Researcher: The target is a bacterial TipAS antibiotic-recognition domain-containing protein: YDTWKALDAELRQRLEAAVQAGILPEGAEGRALCELHRRWLAMTTPGMDPDKHRGIAELYVLDERFTQYYDRTVPGCARFLRDAVAR

The starting antibody Fv, numbered sequentially along each chain, is: VH: EVQLVESGGGLVKPGGSLRLSCAASGFTFSDNFMNWVRQAPGKGLEWVGRIVPKGHILPTDYAAPVKGRFTISRDDSKNTLYLQMNSLKSEDTAVYYCTTDEYQDGRTIYFAYWGQGTLVTVSS VL: QSVLTQPPSVSGAPGQRVTISCTGSSSNSDLDFPVYWYQQLPGTAPKLIIYGNSNRPSGVPDRFSASKSGPSASLAITGLQAEDEADYYCQSLDSILPLHEVFGTGTKVTVL

Here is the predicted structure of the unmutated complex.
């Protein structure tokens, strides 16, 4: 059992559900997804601060490899996550 | 025509420092992500690090073996990428390549262009 | 950090088919990001031959093909020719350190 893989799966499932439901990233689920994403990153990236978190999330809309990773089932997931992190 | 020309390689003793340059032409340098990739003699390719265009908040990132010892910088006015290497070790011996991406029809093709490399030898 | 494992070497006679596998480590076993393939002829810089799992850039012969399925990617060379003798590397993003680029361990193709 890999806690890291479990967080990734939960993040993707909840992110896809939020986008499909038309939830805005500024609300409570967006904040929960932001924290879930931060926890996931912190397991492998030491020194995770808010600026680093925002910079990584910005890459998801700038680098199509990450955009395609998050958008592979539901379009708009990468942008939602970036916006949730950017607040 | 995209061209990348590395220079500054040579022989250096362990613990020493060396600065590599990569002269770029044939594309808008200031818009491109730039990477360094190295290859030890007879070994495979190893990504060293990446620098992003100015205006992004994403910091320059490095592979673990070089983090804290190597610094990537860019001078957009000279279309030049730099690699400052400090505290060099024998395992840093390699040909160092600069690389960049190609934009084609709204798509990014990563590591599309490579220079011919410059050899760094770290030996006592 | 994750590793993309390739066989150290493969060989084939002219005209034959060879395949090169690229497999993620236990921590990168799913190959979640697109795989690229590079050919490095002796004494030269690497050259892109496959991007985005299966696409050939202009000028790359159609006897080069690639696919990705689950934790593994594969490059195939059909109609093997002497000029195909080179080192081949896969490349992708690290699934754990997703900002980091990872190259495979490399495969030498020998034409018999």

Modeller: All structures and outcomes here are computed predictions, plausible but not verified by measurement.

Researcher: What does mutating VH leucine 58 to glutamine do?

Modeller: This CDR-H2 leucine rests against target Gly55, Ile56 and Leu59. The mutation is predicted to be beneficial, giving a new working design. Glutamine only grazes target Gly55, but VH His56 gains a hydrogen bond to target Glu58, and VH Phe33 meets target Leu62. The benefit may come from these neighbours settling better.

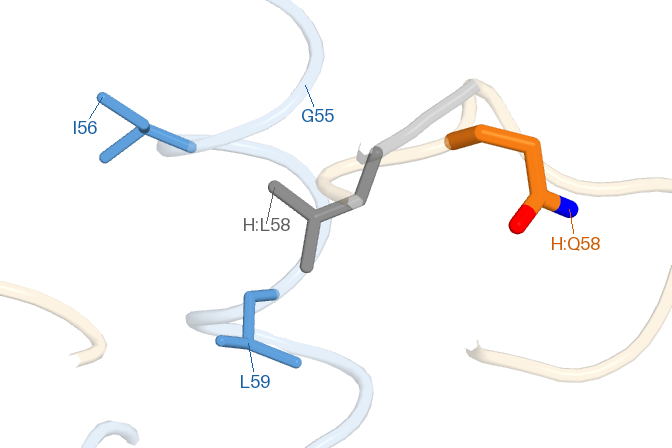
VH leucine 58 (gray) to glutamine (orange), with target Gly55, Ile56 and Leu59 in blue. Throughout, dashed lines are the polar contacts of just the one model drawn; the text counts only contacts that most of the models share.

Researcher: And next door, VH proline 59 to glycine?

Modeller: The proline contacts target Gly55 and Leu59. The swap is predicted to be neutral and is not kept. Glycine makes no lasting contact, while VH Ile57 reaches target Asp51, perhaps compensating.

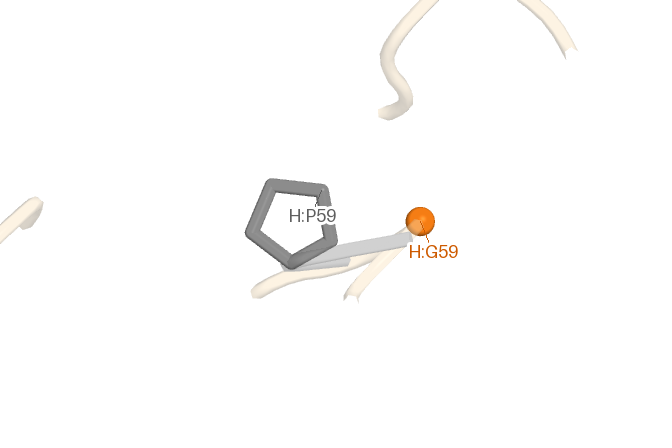
VH proline 59 to glycine, with the old binder overlaid on the new pose and no target residue near enough to draw.

Researcher: What about VL phenylalanine 33 to arginine with VL leucine 99 to phenylalanine?

Modeller: Phe33, in CDR-L1, lies against target Arg65, Phe66 and Tyr69; Leu99, in CDR-L3, against target Ile56, Leu59 and Phe66. The pair is predicted to diminish binding, so the working design stands. Of those partners, Arg33 retains only Tyr69 and Phe99 loses Leu59. VL Asp32 also leaves target Tyr69. Trading an aromatic ring for a positive charge near target Arg65 could be responsible, but neither mutation is isolated.

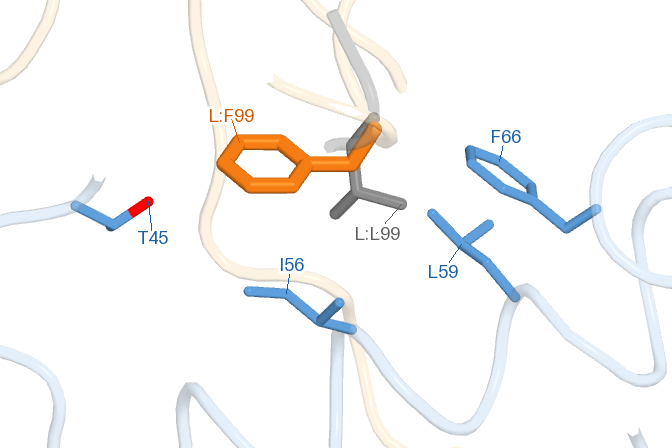
VL leucine 99 to phenylalanine, with target Thr45, Ile56, Leu59 and Phe66.

Researcher: How does VL serine 26 to tyrosine fare?

Modeller: This CDR-L1 serine just brushes target Tyr1. The mutation is predicted to be harmless, without benefit, and is left out. The new ring leans on target Tyr1, apparently adding little.

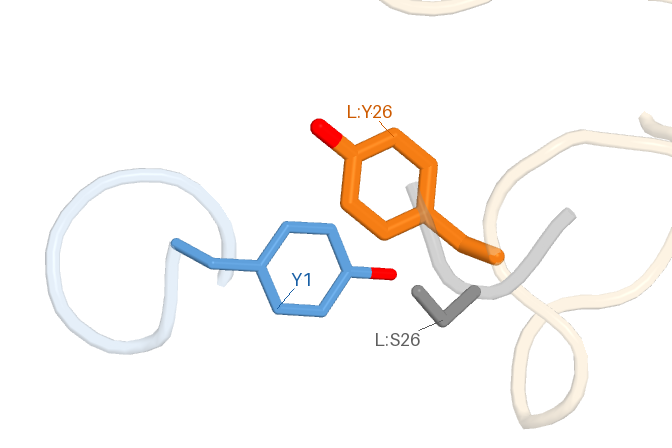
VL serine 26 to tyrosine, beside target Tyr1.

Researcher: And VL serine 27 to aspartate?

Modeller: That serine, in the same loop, has no consistent target partner. Aspartate is predicted to be neutral, leaving the working design unchanged. It touches and hydrogen-bonds to target Tyr1, though the bond may merely replace one with water.

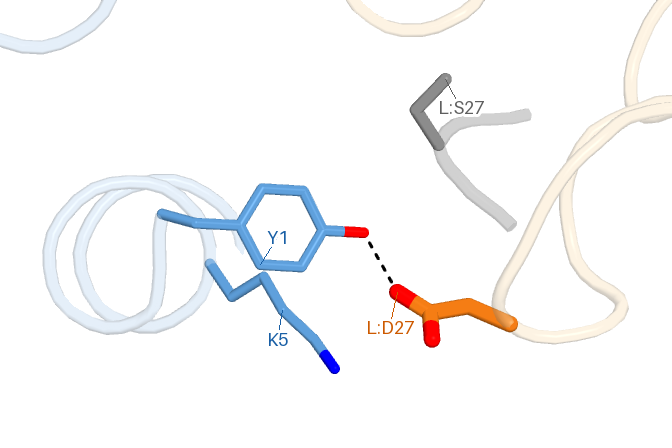
VL serine 27 to aspartate, with target Tyr1 and Lys5 and the old binder overlaid on the new pose.

Researcher: What happens with VL leucine 93 to glutamate?

Modeller: This CDR-L3 leucine sits against target Arg65 and Phe66. Replacing it is predicted to destabilize the complex severely, so leucine stays. No reliable pose emerges, leaving the new contacts unknown. Glutamate could in principle pair with arginine, but this spot probably needs nonpolar packing.

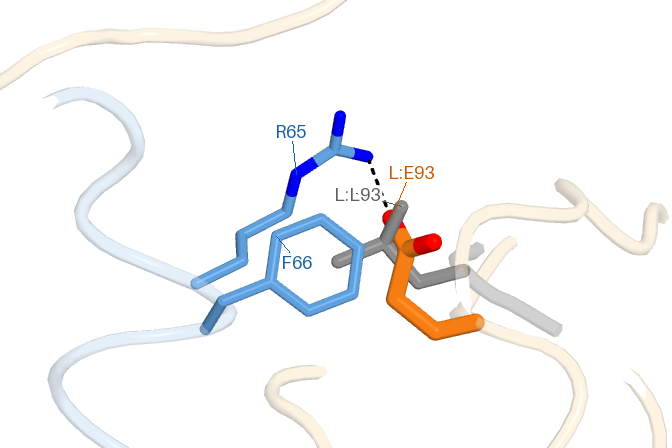
VL leucine 93 to glutamate, with target Arg65 and Phe66.

Researcher: What about VH glycine 106 to lysine with VL leucine 99 to glycine?

Modeller: Gly106, in CDR-H3, skims target Glu64, while Leu99 contacts target Ile56, Leu59 and Phe66. Together the mutations are predicted to boost binding, and both enter the working design. Lys106 still only skims target Glu64, and Gly99 hardly reaches target Leu59 and Phe66. VL Ser29 gains a hydrogen bond to target Tyr1, and VH Arg50 no longer sits near target Arg65. Reduced repulsion between those arginines may help, but neither mutation can take sole credit.

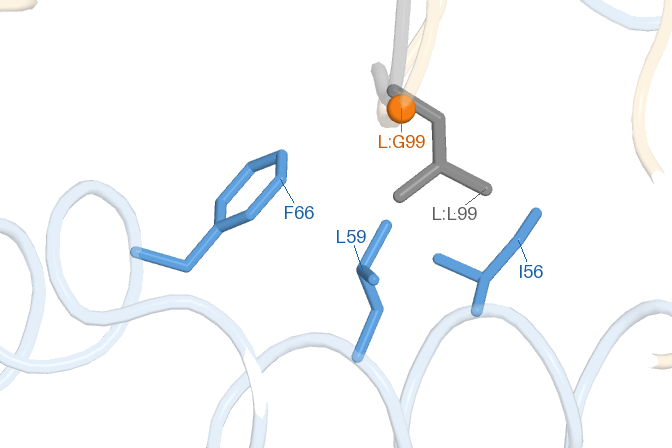
VL leucine 99 to glycine, with target Ile56, Leu59 and Phe66.

Researcher: And VH isoleucine 57 to tryptophan?

Modeller: This CDR-H2 isoleucine now rests on target Asp51 and Arg54. Tryptophan is predicted to be harmful and is dropped. It keeps both contacts and adds target Gly55, but VH His56 and VL Ser29 lose their hydrogen bonds, and VH Arg50 approaches target Arg65 again. The bulky ring seems to shift the wider fit.

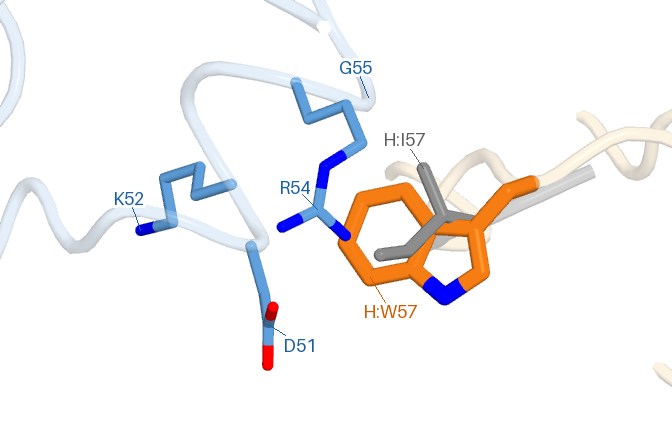
VH isoleucine 57 to tryptophan, with target Asp51, Lys52, Arg54 and Gly55.

Researcher: What does VL aspartate 32 to glutamate change?

Modeller: The aspartate, in CDR-L1, touches target Tyr69. Glutamate is predicted to be tolerated but no better, and is not adopted. The longer side chain keeps that contact and forms a salt bridge with target Arg72, while VL Ser29 loses its hydrogen bond. Surface salt bridges often contribute little, which may apply here.

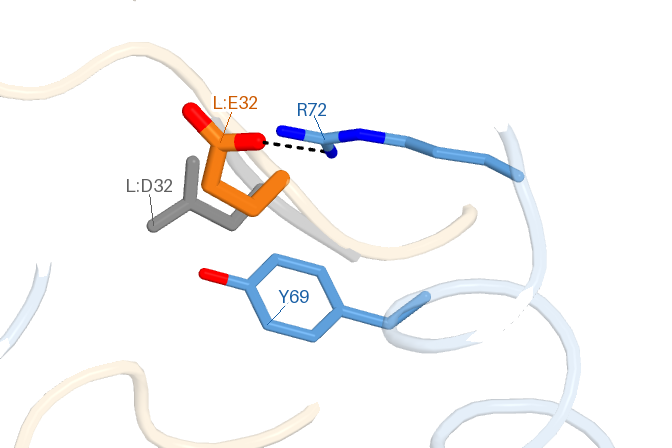
VL aspartate 32 to glutamate, with target Tyr69 and Arg72.

Researcher: How about VL proline 98 to isoleucine?

Modeller: This CDR-L3 proline meets target Trp40 and Leu41. The mutation is predicted to be advantageous and joins the working design. Isoleucine holds both partners and extends to target Ile56, Tyr60 and Phe66. Its branched, nonpolar side chain likely fills this hydrophobic patch more completely.

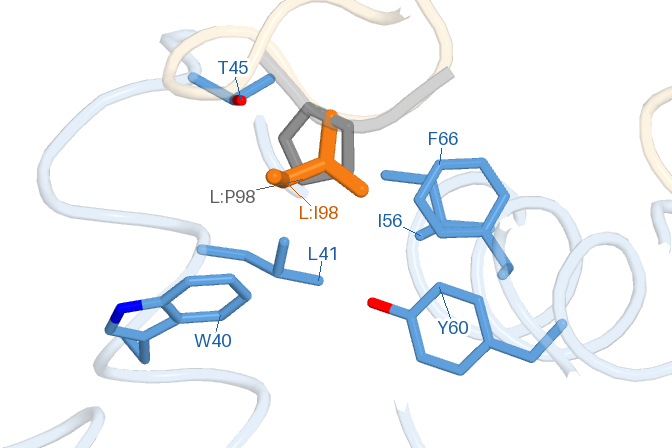
VL proline 98 to isoleucine, with target Trp40, Leu41, Thr45, Ile56, Tyr60 and Phe66.

Researcher: And at the same position, VL isoleucine 98 to lysine?

Modeller: Isoleucine spans the patch just described. Lysine is predicted to be highly damaging, so isoleucine remains. Only target Trp40 and Leu41 stay in contact with the position, and VH Thr108 loses its backbone hydrogen bond to target Glu64. A charge is probably costly among these nonpolar side chains.

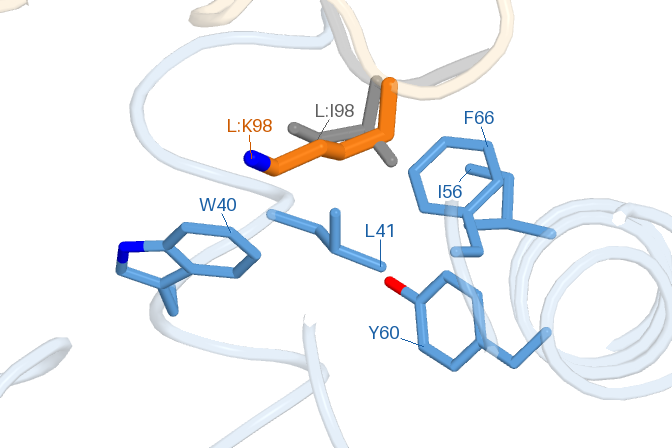
VL isoleucine 98 to lysine, with target Trp40, Leu41, Ile56, Tyr60 and Phe66.

Researcher: What about VL serine 29 to leucine with VL leucine 97 to aspartate?

Modeller: Ser29, in CDR-L1, hydrogen-bonds to target Tyr1, and Leu97, in CDR-L3, grazes target Thr44. The combination is predicted to be deleterious, and neither mutation is kept. Leu29 exchanges the bond for contact with target Trp4 and Lys5, while Asp97 remains marginal. VL Leu31 replaces VL Asp32 against target Tyr69. Either a rearranged CDR-L1 or the new charge could be the cause.

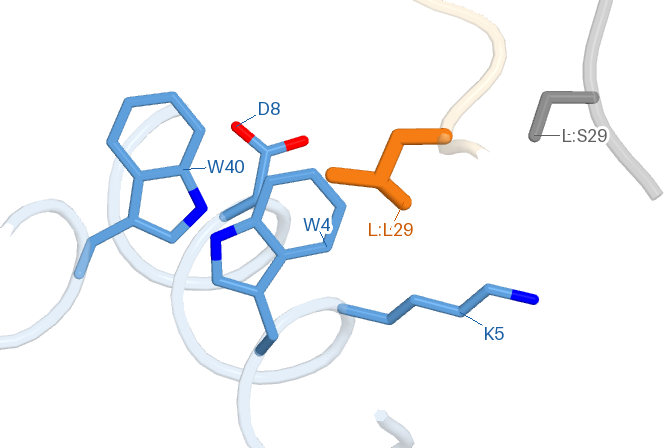
VL serine 29 to leucine, with target Trp4, Lys5, Asp8 and Trp40 and the old binder overlaid on the new pose.

Researcher: And VH threonine 108 to arginine with VL glycine 99 to leucine?

Modeller: Thr108, in CDR-H3, hydrogen-bonds to target Glu64 through backbone and side chain; Gly99 lightly touches target Leu59 and Phe66. This design is predicted to diminish binding sharply and is set aside. Arg108 loses those bonds and only brushes target Leu62 and Glu64. Leu99 contacts target Ile56 and Phe66, while VL Ile98 loses target Leu41. Lost bonds and crowding in CDR-L3 are both plausible causes and cannot be separated.

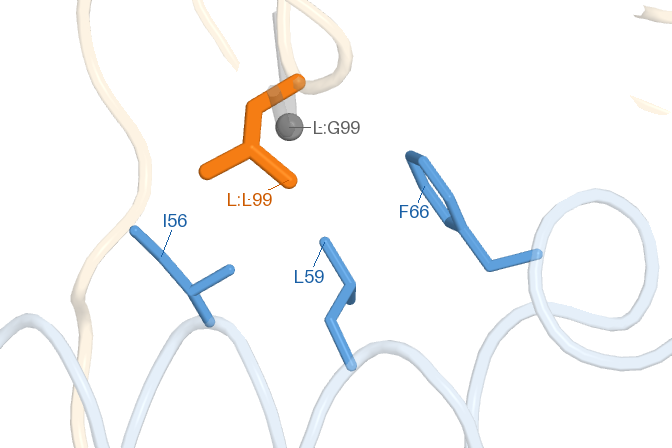
VL glycine 99 to leucine, with target Ile56, Leu59 and Phe66.

Researcher: What does VL serine 29 to tryptophan do?

Modeller: The serine hydrogen-bonds to target Tyr1. Tryptophan is predicted to destabilize the complex and is not carried forward. It finds no stable target partner. Since the same bond disappears harmlessly in the VL Glu32 design, bulk may be the greater problem here.

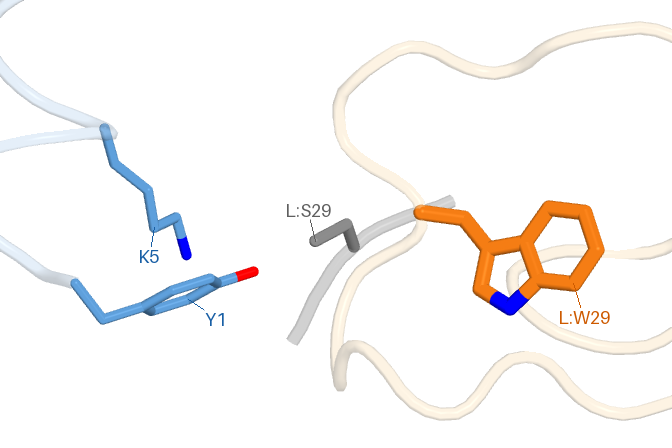
VL serine 29 to tryptophan, with target Tyr1 and Lys5.

Researcher: And VH arginine 107 to histidine?

Modeller: This CDR-H3 arginine makes only glancing contact with target Glu64. The exchange is predicted to be neutral, so the working design stands. Histidine's contact is equally faint, suggesting that neither side chain contributes much.

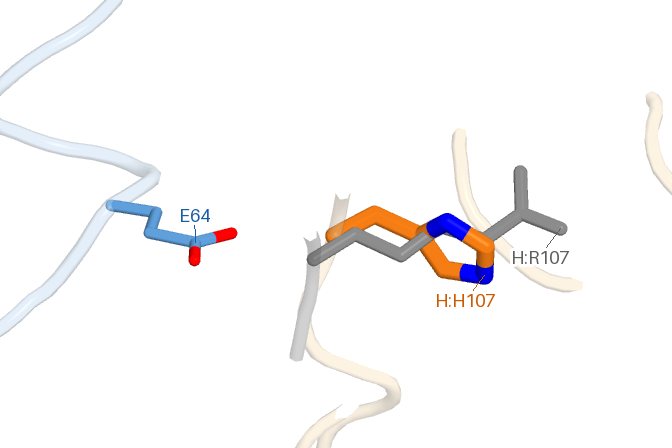
VH arginine 107 to histidine, beside target Glu64.

Researcher: Which design is best overall?

Modeller: The one combining VH leucine 58 to glutamine, VH glycine 106 to lysine, VL proline 98 to isoleucine and VL leucine 99 to glycine. Together these are predicted to boost binding greatly over the start, with a confidently modelled interface. Its sequence is: VH: EVQLVESGGGLVKPGGSLRLSCAASGFTFSDNFMNWVRQAPGKGLEWVGRIVPKGHIQPTDYAAPVKGRFTISRDDSKNTLYLQMNSLKSEDTAVYYCTTDEYQDKRTIYFAYWGQGTLVTVSS VL: QSVLTQPPSVSGAPGQRVTISCTGSSSNSDLDFPVYWYQQLPGTAPKLIIYGNSNRPSGVPDRFSASKSGPSASLAITGLQAEDEADYYCQSLDSILIGHEVFGTGTKVTVL

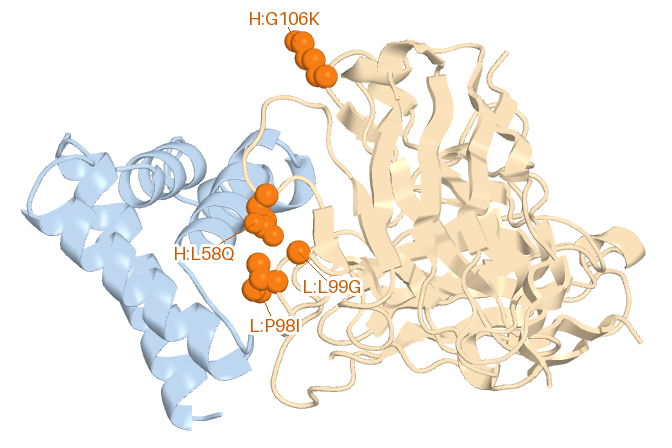
The whole final complex, with the target pale blue, the binder pale orange and side chains that differ from the start as orange spheres.

Researcher: So what does this target want from a binder?

Modeller: The predictions favor nonpolar side chains around target Phe66: isoleucine at VL 98, reaching target Trp40, Leu41, Ile56 and Tyr60 as well, with VL Leu93 and aromatic VL Phe33 also covering target Arg65. VH Phe33 covers target Leu59 and Leu62.

The favored design adds polar anchors: hydrogen bonds from VH His56, Thr108 and Tyr110 to target Glu58, Glu64 and Asp63 respectively, and a salt bridge from VL Glu101 to target Arg65. Glutamine is preferred to leucine at VH 58, and glycine appears to suit VL 99, though that position only ever changes alongside another.

The predictions argue against glutamate at VL 93, lysine at VL 98, and bulky rings at VH 57 or VL 29. Extra contacts with target Tyr1 or Arg72 bring no clear advantage.